# Nanobody variants against a Streptomyces bL12 domain protein

The binder covers a largely helical surface on a Streptomyces protein containing the C-terminal domain of large ribosomal subunit protein bL12. On this surface, a tryptophan and several leucines and alanines form a hydrophobic patch, with arginines and a serine nearby and a strand along one edge.

Target sequence: MEEPDFAVVLTGWAGDSRREVIGVLRAVTGLSAWRSALLLSAAPAPVVEEVPFETAVRAAASLRAAGAGADVVCGWCARTLPPDGRPLSPGPCASRHWSAADCRASRSRGAARQARAPERPSCEG

Starting nanobody (VHH): EVKLVESGGGLVQPGGSLRLSCAASGRGFRRYGIGWYRQTPGKQRDLVAGIDYYGDAYYGDSVKGRFTISRDNTKNTVYLQMNSLKPEDTAVYYCAAARLVIATGEFQDYWGQGTQVTVSS

Folding the sequences together gives this model.
């Protein structure tokens, strides 16, 4: 079964958690403290891209534990994984056979566009 | 693009002080973090101090408590106040501007030409 890669997007941080978040960014990215501070200041910003699911979830969990906001984003459908750790379901939206450009849920939700048609299961899994 | 010019280097006795200036020209100075690096012959450039877009300062361990970085966005200038100078602070000091390019996730860096600081008894 094919799997997508994932990205982790740093979305923000609480004011009193900056030092702790920089420490996690150093560990996750390999950047210096200075470069990690620049990354943090640029939020929302990608922290890692094109990584396996487990790598993305661990990085996001570490950032959240340090007081940052972090989203795990599927590289194929651009959906954000639930923050409670449950997987995207149902699966095959994670398939490399489906691009984010072809996934209707990831591009737009025009109000009248799908009034009667269900969304394709691939975007949900 | 940004262009950087360092000034303020020179010869000083141990225990003395110097103030380095990094004057920037070009678009978007406020979007760059500005760092001071130093290099001795045969070694890589080490970060001495950095100041980000929010004005927060970051220091290398060997200079913490002795050096102060500050930024004046109205003059497009970053300063490094160096106090209690030691012979091991002797180096060429470089100013660098850095920003994260969101679209690529990569840093874009611009470097000045450097200014010599010599601390000698």
């Amino acid at each position: 079964m094919e799997e997508p890669d994932f990205a982790v997007v740093l979305t923000g941080w609480a004011g009193d958690s900056r030092r702790e978040v920089i420490g996690v960014l150093r560990a996750v990215t390999g950047l210096s403290a200075w470069r990690s501070a620049l990354l943090l200041s640029a939020a929302p910003a990608p922290v890692v891209e094109e990584v396996p699911f487990e790598t993305a979830v661990r990085a996001a969990a570490s950032l959240r534990a340090a007081g940052a906001g972090a989203d795990v984003v599927c590289g194929w459908c651009a959906r954000t994984l639930p923050p409670d750790g449950r997987p995207l379901s149902p699966g095959p939206c994670a398939s490399r056979h489906w691009s984010a450009a072809d996934c209707r849920a990831s591009r737009s939700r025009g109000a009248a566009r799908q009034a009667r048609a269900p969304e394709r299961p691939s975007c949900e899994g | 693009e940004v262009k950087l010019v360092e000034s303020g280097g020179g010869l000083v006795q141990p225990g003395g002080s110097l103030r380095l200036s990094c004057a920037a020209s070009g678009r978007g100075f406020r979007r760059y973090g500005i760092g001071w690096y130093r290099q001795t012959p045969g070694k890589q450039r080490d970060l001495v101090a950095g100041i980000d877009y929010y004005g927060d300062a970051y220091y290398g361990d060997s200079v913490k408590g002795r050096f102060t970085i500050s930024r004046d966005n109205t003059k497009n200038t970053v300063y490094l106040q160096m106090n209690s100078l030691k012979p091991e602070d002797t180096a060429v000091y470089y100013c660098a501007a850095a920003r994260l390019v969101i679209a690529t996730g990569e840093f874009q860096d611009y470097w000045g030409q450097g200014t010599q600081v010599t601390v000698s008894s």

Residues are numbered sequentially along each chain, without an antibody numbering scheme. All structures and mutation effects here are computed predictions, not measurements. Each variant is made from and compared with the reference, meaning the best design so far, which is initially the starting nanobody.

## The helical face around target Trp34 and Leu38

After A98R in CDR3, the predicted interface is plausibly less stable. Binder Ala98 only grazes target Arg35 and Leu38, and the variant has no reliable bound pose. A long, positive side chain may be crowded here and repelled by the target's arginine. The reference is unchanged.

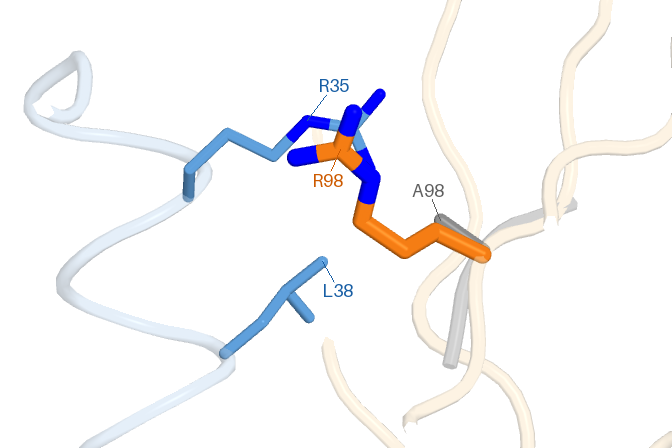
A98R overlaid on the reference pose, with the old side chain in gray, the new one in orange, and target Arg35 and Leu38 in blue. Here and below, any dashes link polar atoms that lie close in one sampled model; the text goes by what most predictions agree on, which may be fewer bonds.

Predicted binding by the G50L+D56Q+F107M variant trails far behind that of the reference. In the reference's CDR2, Gly50 brushes target Trp34 and Asp56 forms a salt bridge with target Arg18. In CDR3, Phe107 rests against target Leu31, Arg35 and Leu38. The variant cannot be placed with confidence, and this result alone does not apportion the loss among its mutations. None is kept.

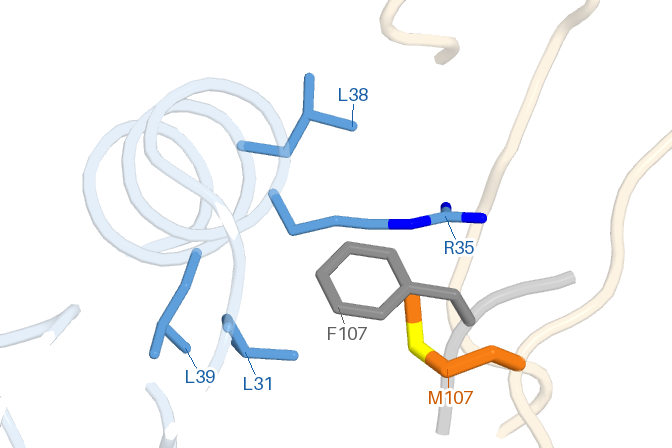
F107M overlaid on the reference pose, with target Leu31, Arg35, Leu38 and Leu39.

G35T in CDR1 is predicted to weaken binding greatly. Binder Gly35 lies just within reach of target Trp34, and no dependable pose emerges with threonine. Glycine has no side chain, so a branched replacement may take up room that the target's indole ring needs. Glycine stays.

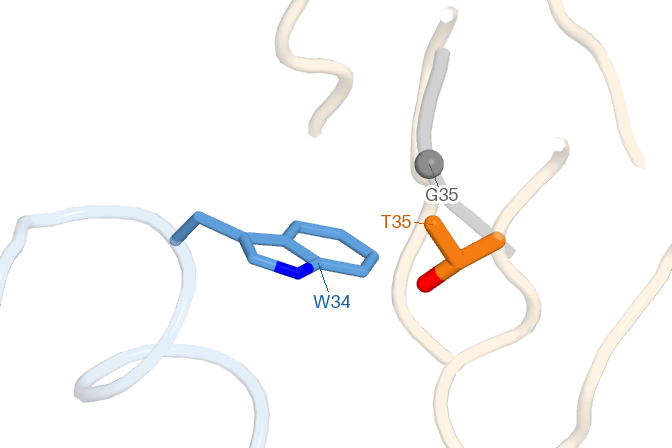
G35T beside target Trp34.

## CDR2 and target Arg18 and Ser41

D52T against the reference is about a tie in predicted binding. Binder Asp52 forms a salt bridge with target Arg18 and a hydrogen bond with target Ser41, whereas threonine only skims target Trp34, Ala37, Leu38 and Ser41. The hydrogen bond from framework Tyr37 to target Trp34 also disappears. These polar bonds may contribute little net stability, since forming them means giving up bonds to water. The reference keeps Asp52.

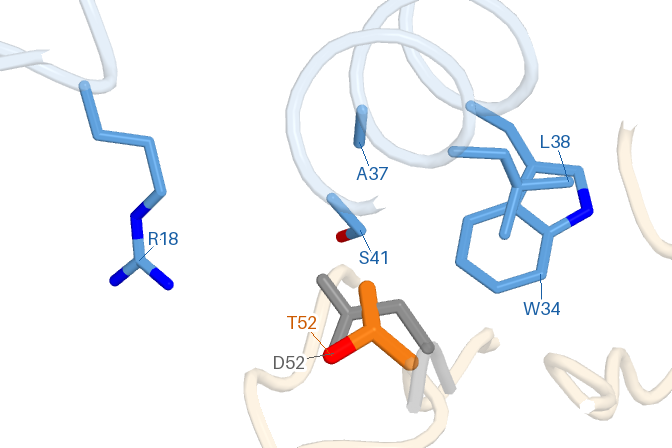
D52T with target Arg18, Trp34, Ala37, Leu38 and Ser41.

With D52N, modelled binding drops sharply, and the mutation is discarded. Asparagine has nearly the shape of aspartate but lacks the charge that pairs with target Arg18, and the variant's placement is uncertain. Losing the charge cannot be the whole reason, because threonine is also neutral and is tolerated. The contacts do not explain the difference.

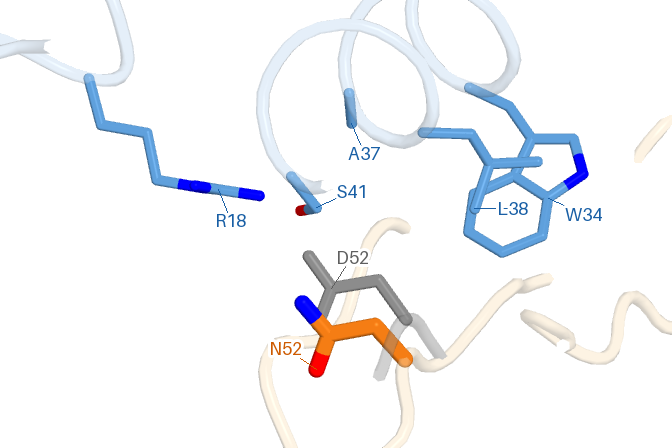
D52N overlaid on the reference pose, with target Arg18, Trp34, Ala37, Leu38 and Ser41.

The modelled interface after D56S is plausibly as stable as before. The short, neutral serine gives up the salt bridge from binder Asp56 to target Arg18 and hardly reaches that residue. This suggests that the bridge is dispensable, perhaps because binder Asp52 pairs with the same arginine. The reference stands.

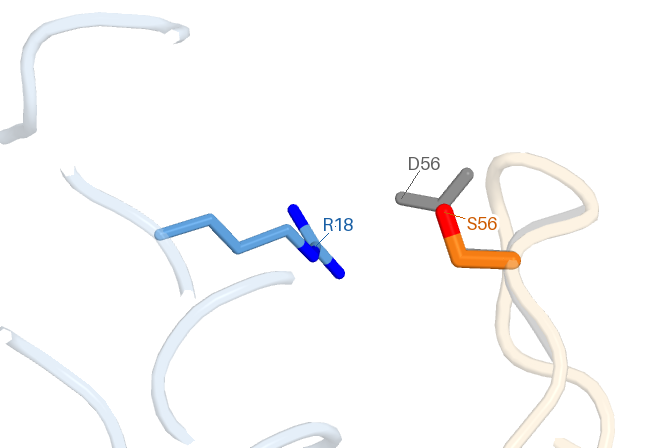
D56S beside target Arg18.

Computed binding by the G50A+Y53D+D56I variant resembles that of the reference. Binder Ala50 packs against target Trp34, which glycine only brushes. Where binder Tyr53 leans on target Ser41, Asp53 hydrogen-bonds to it and packs against target Leu38. Binder Ile56 loses the salt bridge to target Arg18 and finds no steady partner.

Elsewhere, binder Asp52 gains packing with target Ala37 while binder Tyr58 loses it, binder Ala98 settles against target Trp34, and binder Ile102 shifts from target Ala45 to Ala42. The gains and losses may cancel, or each may be small. The set is not carried forward.

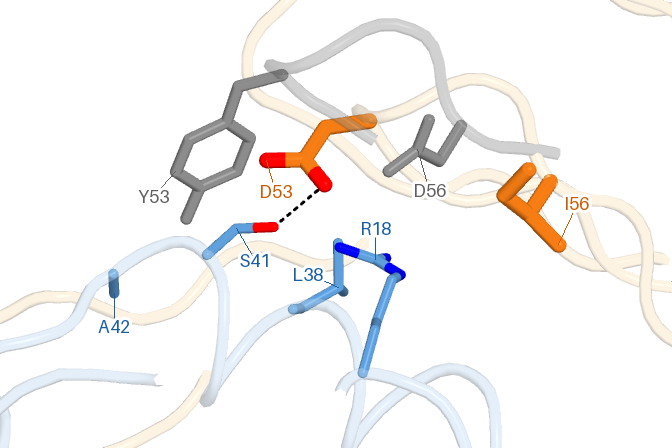
Y53D and D56I with target Arg18, Leu38, Ser41 and Ala42.

## The CDR loops along the helical face

G35P is expected to make binding weaker. The light contact between binder Gly35 and target Trp34 gives way to a complex too uncertain to interpret. Proline adds bulk and restricts the backbone, so, like threonine, it may remove space or flexibility that glycine provides. It is not adopted.

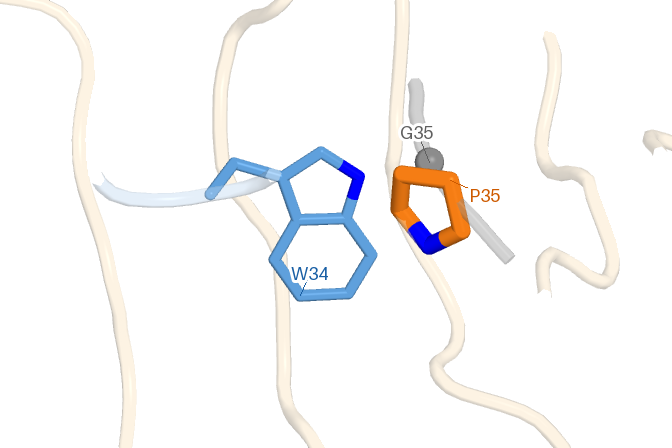
G35P beside target Trp34.

With F107M alone, the predicted interface is plausibly less stable. The ring of binder Phe107 spans target Leu31, Arg35 and Leu38, while the methionine variant has no well-defined pose. Methionine is also hydrophobic, but its thin, flexible chain probably covers this patch less well than a flat ring does. This mutation may account for part of the larger loss with G50L+D56Q+F107M. Phenylalanine stays.

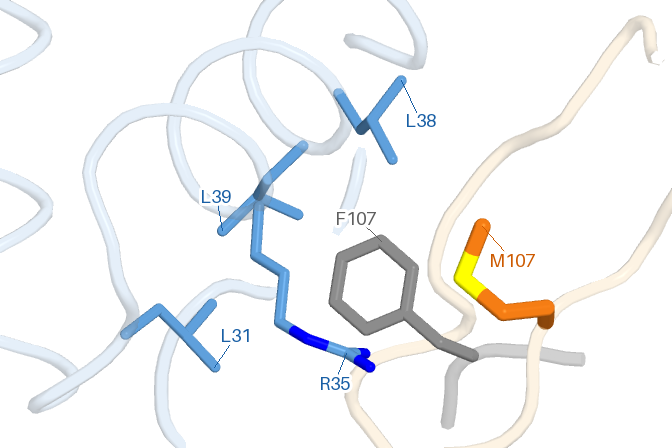
F107M with target Leu31, Arg35, Leu38 and Leu39.

Predicted binding by the D52P+Y53W+Y54K variant falls far short of the reference. All three original CDR2 residues meet target Ser41: Asp52 by a hydrogen bond, Tyr53 by packing and Tyr54 only faintly. Binder Asp52 also pairs with target Arg18. No trustworthy pose remains. Proline could distort the loop, tryptophan could crowd it, and lysine could repel the arginine, but these effects cannot be separated. The variant is dropped.

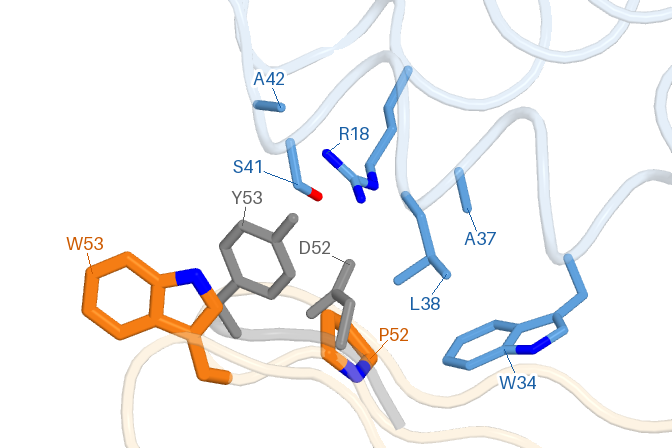
D52P and Y53W overlaid on the reference pose, with target Arg18, Trp34, Ala37, Leu38, Ser41 and Ala42.

D56E leaves predicted binding about as it is. Glutamate keeps the negative charge on a longer side chain, yet the salt bridge to target Arg18 fades to a glancing contact. As with serine, the interface seems to manage without that bridge. The reference retains Asp56.

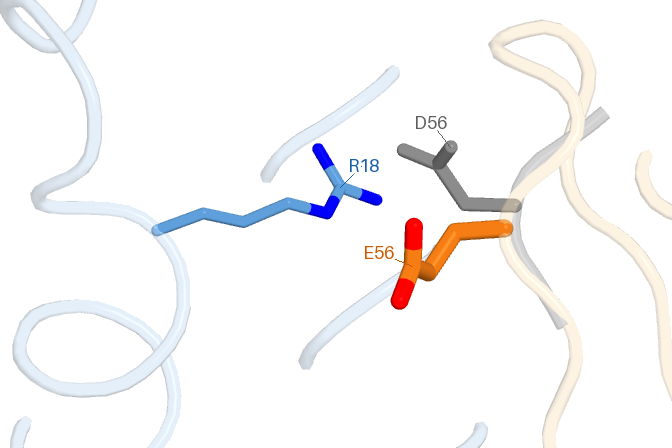
D56E beside target Arg18.

Between I51Y+Y58M+I102T and the reference, the predicted advantage goes to the reference, which is kept. There, binder Ile51 grazes target Trp34, and binder Tyr58 hydrogen-bonds to target Arg18 while packing against target Trp34 and Ala37. Binder Ile102 sits on target Ala45. The variant lacks a convincing pose. Added bulk at position 51, the missing ring at 58 or greater polarity at 102 could each contribute.

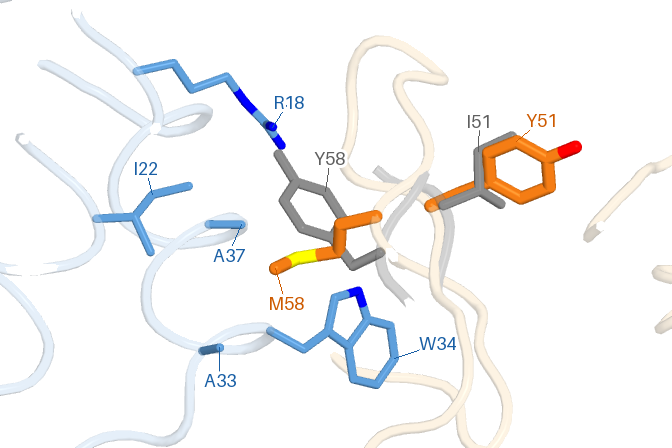
Y58M and I51Y with target Arg18, Ile22, Ala33, Trp34 and Ala37.

With G35K, modelled binding falls steeply. A long, charged side chain replaces the glycine next to target Trp34, and the binder's position becomes uncertain. Threonine, proline and lysine differ widely in chemistry yet all rank below glycine, which suggests that the site has little room for a side chain. Binder Gly35 remains.

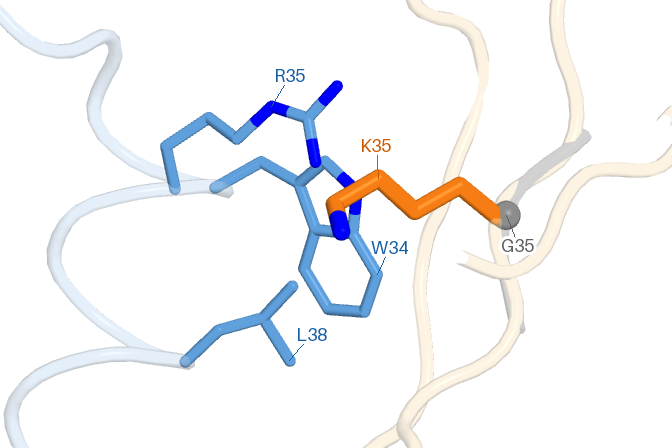
G35K overlaid on the reference pose, with target Trp34, Arg35 and Leu38.

## The helix end and neighbouring strand residues

After Y53T in CDR2, the predicted interface is plausibly more stable. Binder Tyr53 packs against target Ser41, while the smaller threonine scarcely meets it, so direct contact does not explain the gain. One possibility is that removing the ring lets the loop settle better, although Y53D brings no net gain in its combination. The Y53T variant becomes the reference.

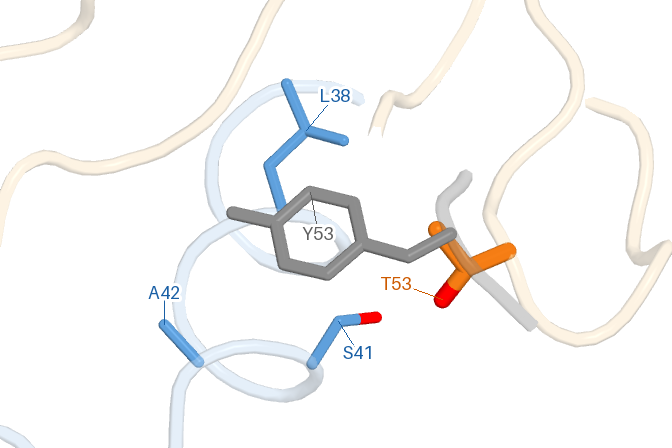
Y53T with target Leu38, Ser41 and Ala42.

Predicted binding by the L100F variant surpasses that of this new reference. In CDR3, Leu100 lies against target Leu39 and Ala42. Phenylalanine keeps both contacts and extends to target Ala45 on the strand. The broader ring probably buries more of this nonpolar surface, where the small alanines leave room for it. L100F joins Y53T in the reference.

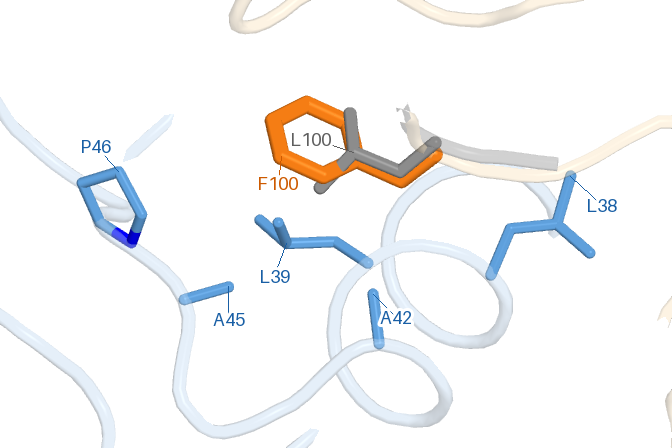
L100F with target Leu38, Leu39, Ala42, Ala45 and Pro46.

Y54F in CDR2 is expected to make binding neither stronger nor weaker. In the current reference, binder Tyr54 packs against target Trp13 and Arg18, and phenylalanine does the same. The ring appears to supply the contact, with little help from the hydroxyl. The reference keeps tyrosine.

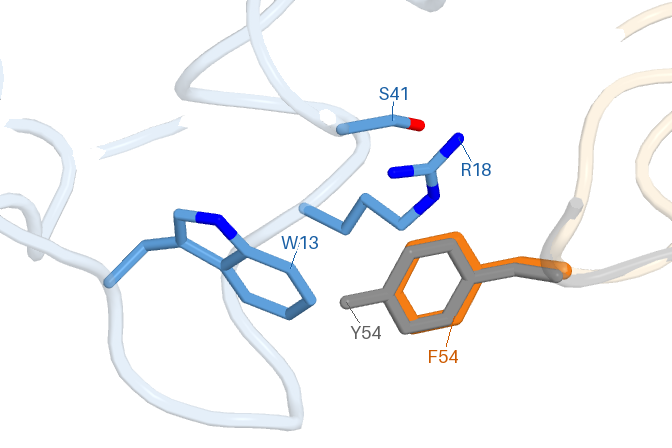
Y54F with target Trp13, Arg18 and Ser41.

## The surface from target Trp34 to Ala45

Between I34M+I102V+D109E and the reference, the predicted advantage goes to the variant. In CDR1, Met34 touches target Trp34 as lightly as isoleucine does. In CDR3, Val102 retains the packing against target Ala42 and Ala45, and Glu109 retains the salt bridge with target Arg35. The partners are unchanged, so the contacts neither explain the gain nor single out a mutation. All three enter the reference.

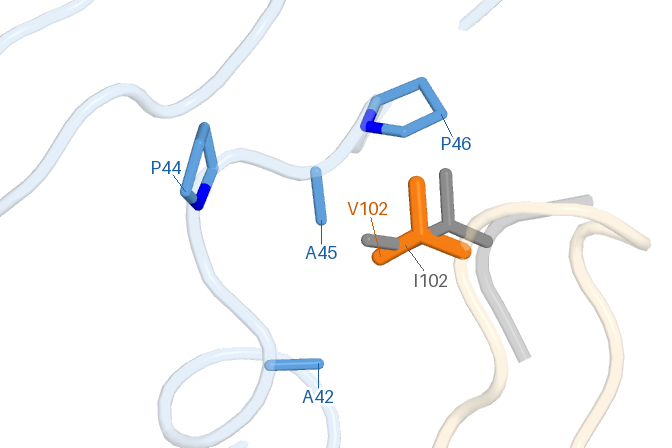
I102V with target Ala42, Pro44, Ala45 and Pro46.

With A98F in CDR3, modelled binding drops. Binder Ala98 only brushes target Leu38, whereas phenylalanine presses against target Trp34, Arg35 and Leu38. More contact does not guarantee a better fit. Since arginine also does worse here, a large side chain may prevent the surrounding residues from seating well. Alanine stays.

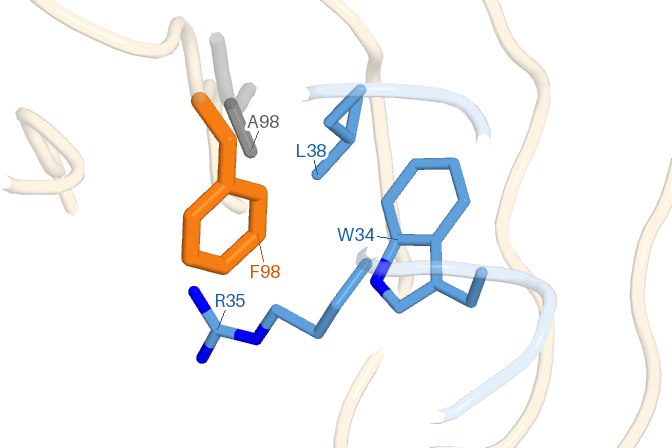
A98F with target Trp34, Arg35 and Leu38.

## The whole interface

The best design of the series carries I34M+Y53T+L100F+I102V+D109E. It ranks far above the starting nanobody in predicted binding, and its interface is modelled with confidence.

Final sequence: EVKLVESGGGLVQPGGSLRLSCAASGRGFRRYGMGWYRQTPGKQRDLVAGIDTYGDAYYGDSVKGRFTISRDNTKNTVYLQMNSLKPEDTAVYYCAAARFVVATGEFQEYWGQGTQVTVSS

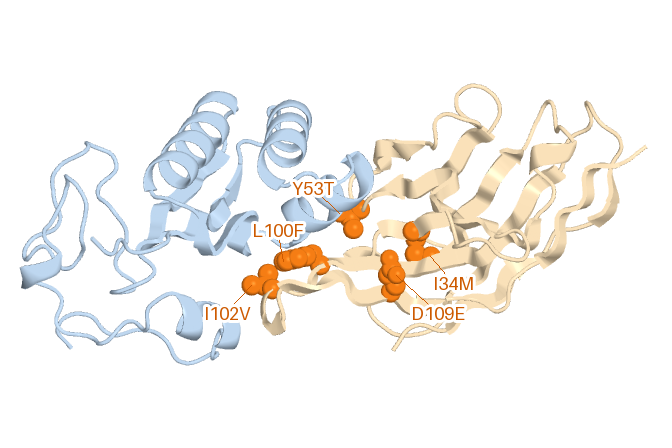
The final complex, with the target in pale blue, the binder in pale orange and the side chains that differ from the start as orange spheres.

The predictions favor aromatic cover over the target's hydrophobic surface. Binder Phe107 outranks methionine on target Leu31, Arg35 and Leu38, and binder Phe100 outranks leucine on target Leu39, Ala42 and Ala45, with binder Val102 alongside. At binder position 54, either tyrosine or phenylalanine serves against target Trp13 and Arg18. Binder Tyr37, Leu47 and Tyr58 surround target Trp34, although none is tested alone.

Acidic binder residues meet the target's arginines, with Glu109 at target Arg35 and Asp52 and Asp56 at target Arg18. Position 56 tolerates serine or glutamate, while position 52 accepts threonine but not asparagine.

Between these contacts, the predictions favor small binder residues: glycine at 35, alanine at 98 and threonine over tyrosine at 53. The clearest changes to avoid are added bulk at 35 or 98, asparagine at 52 and methionine in place of the ring at 107.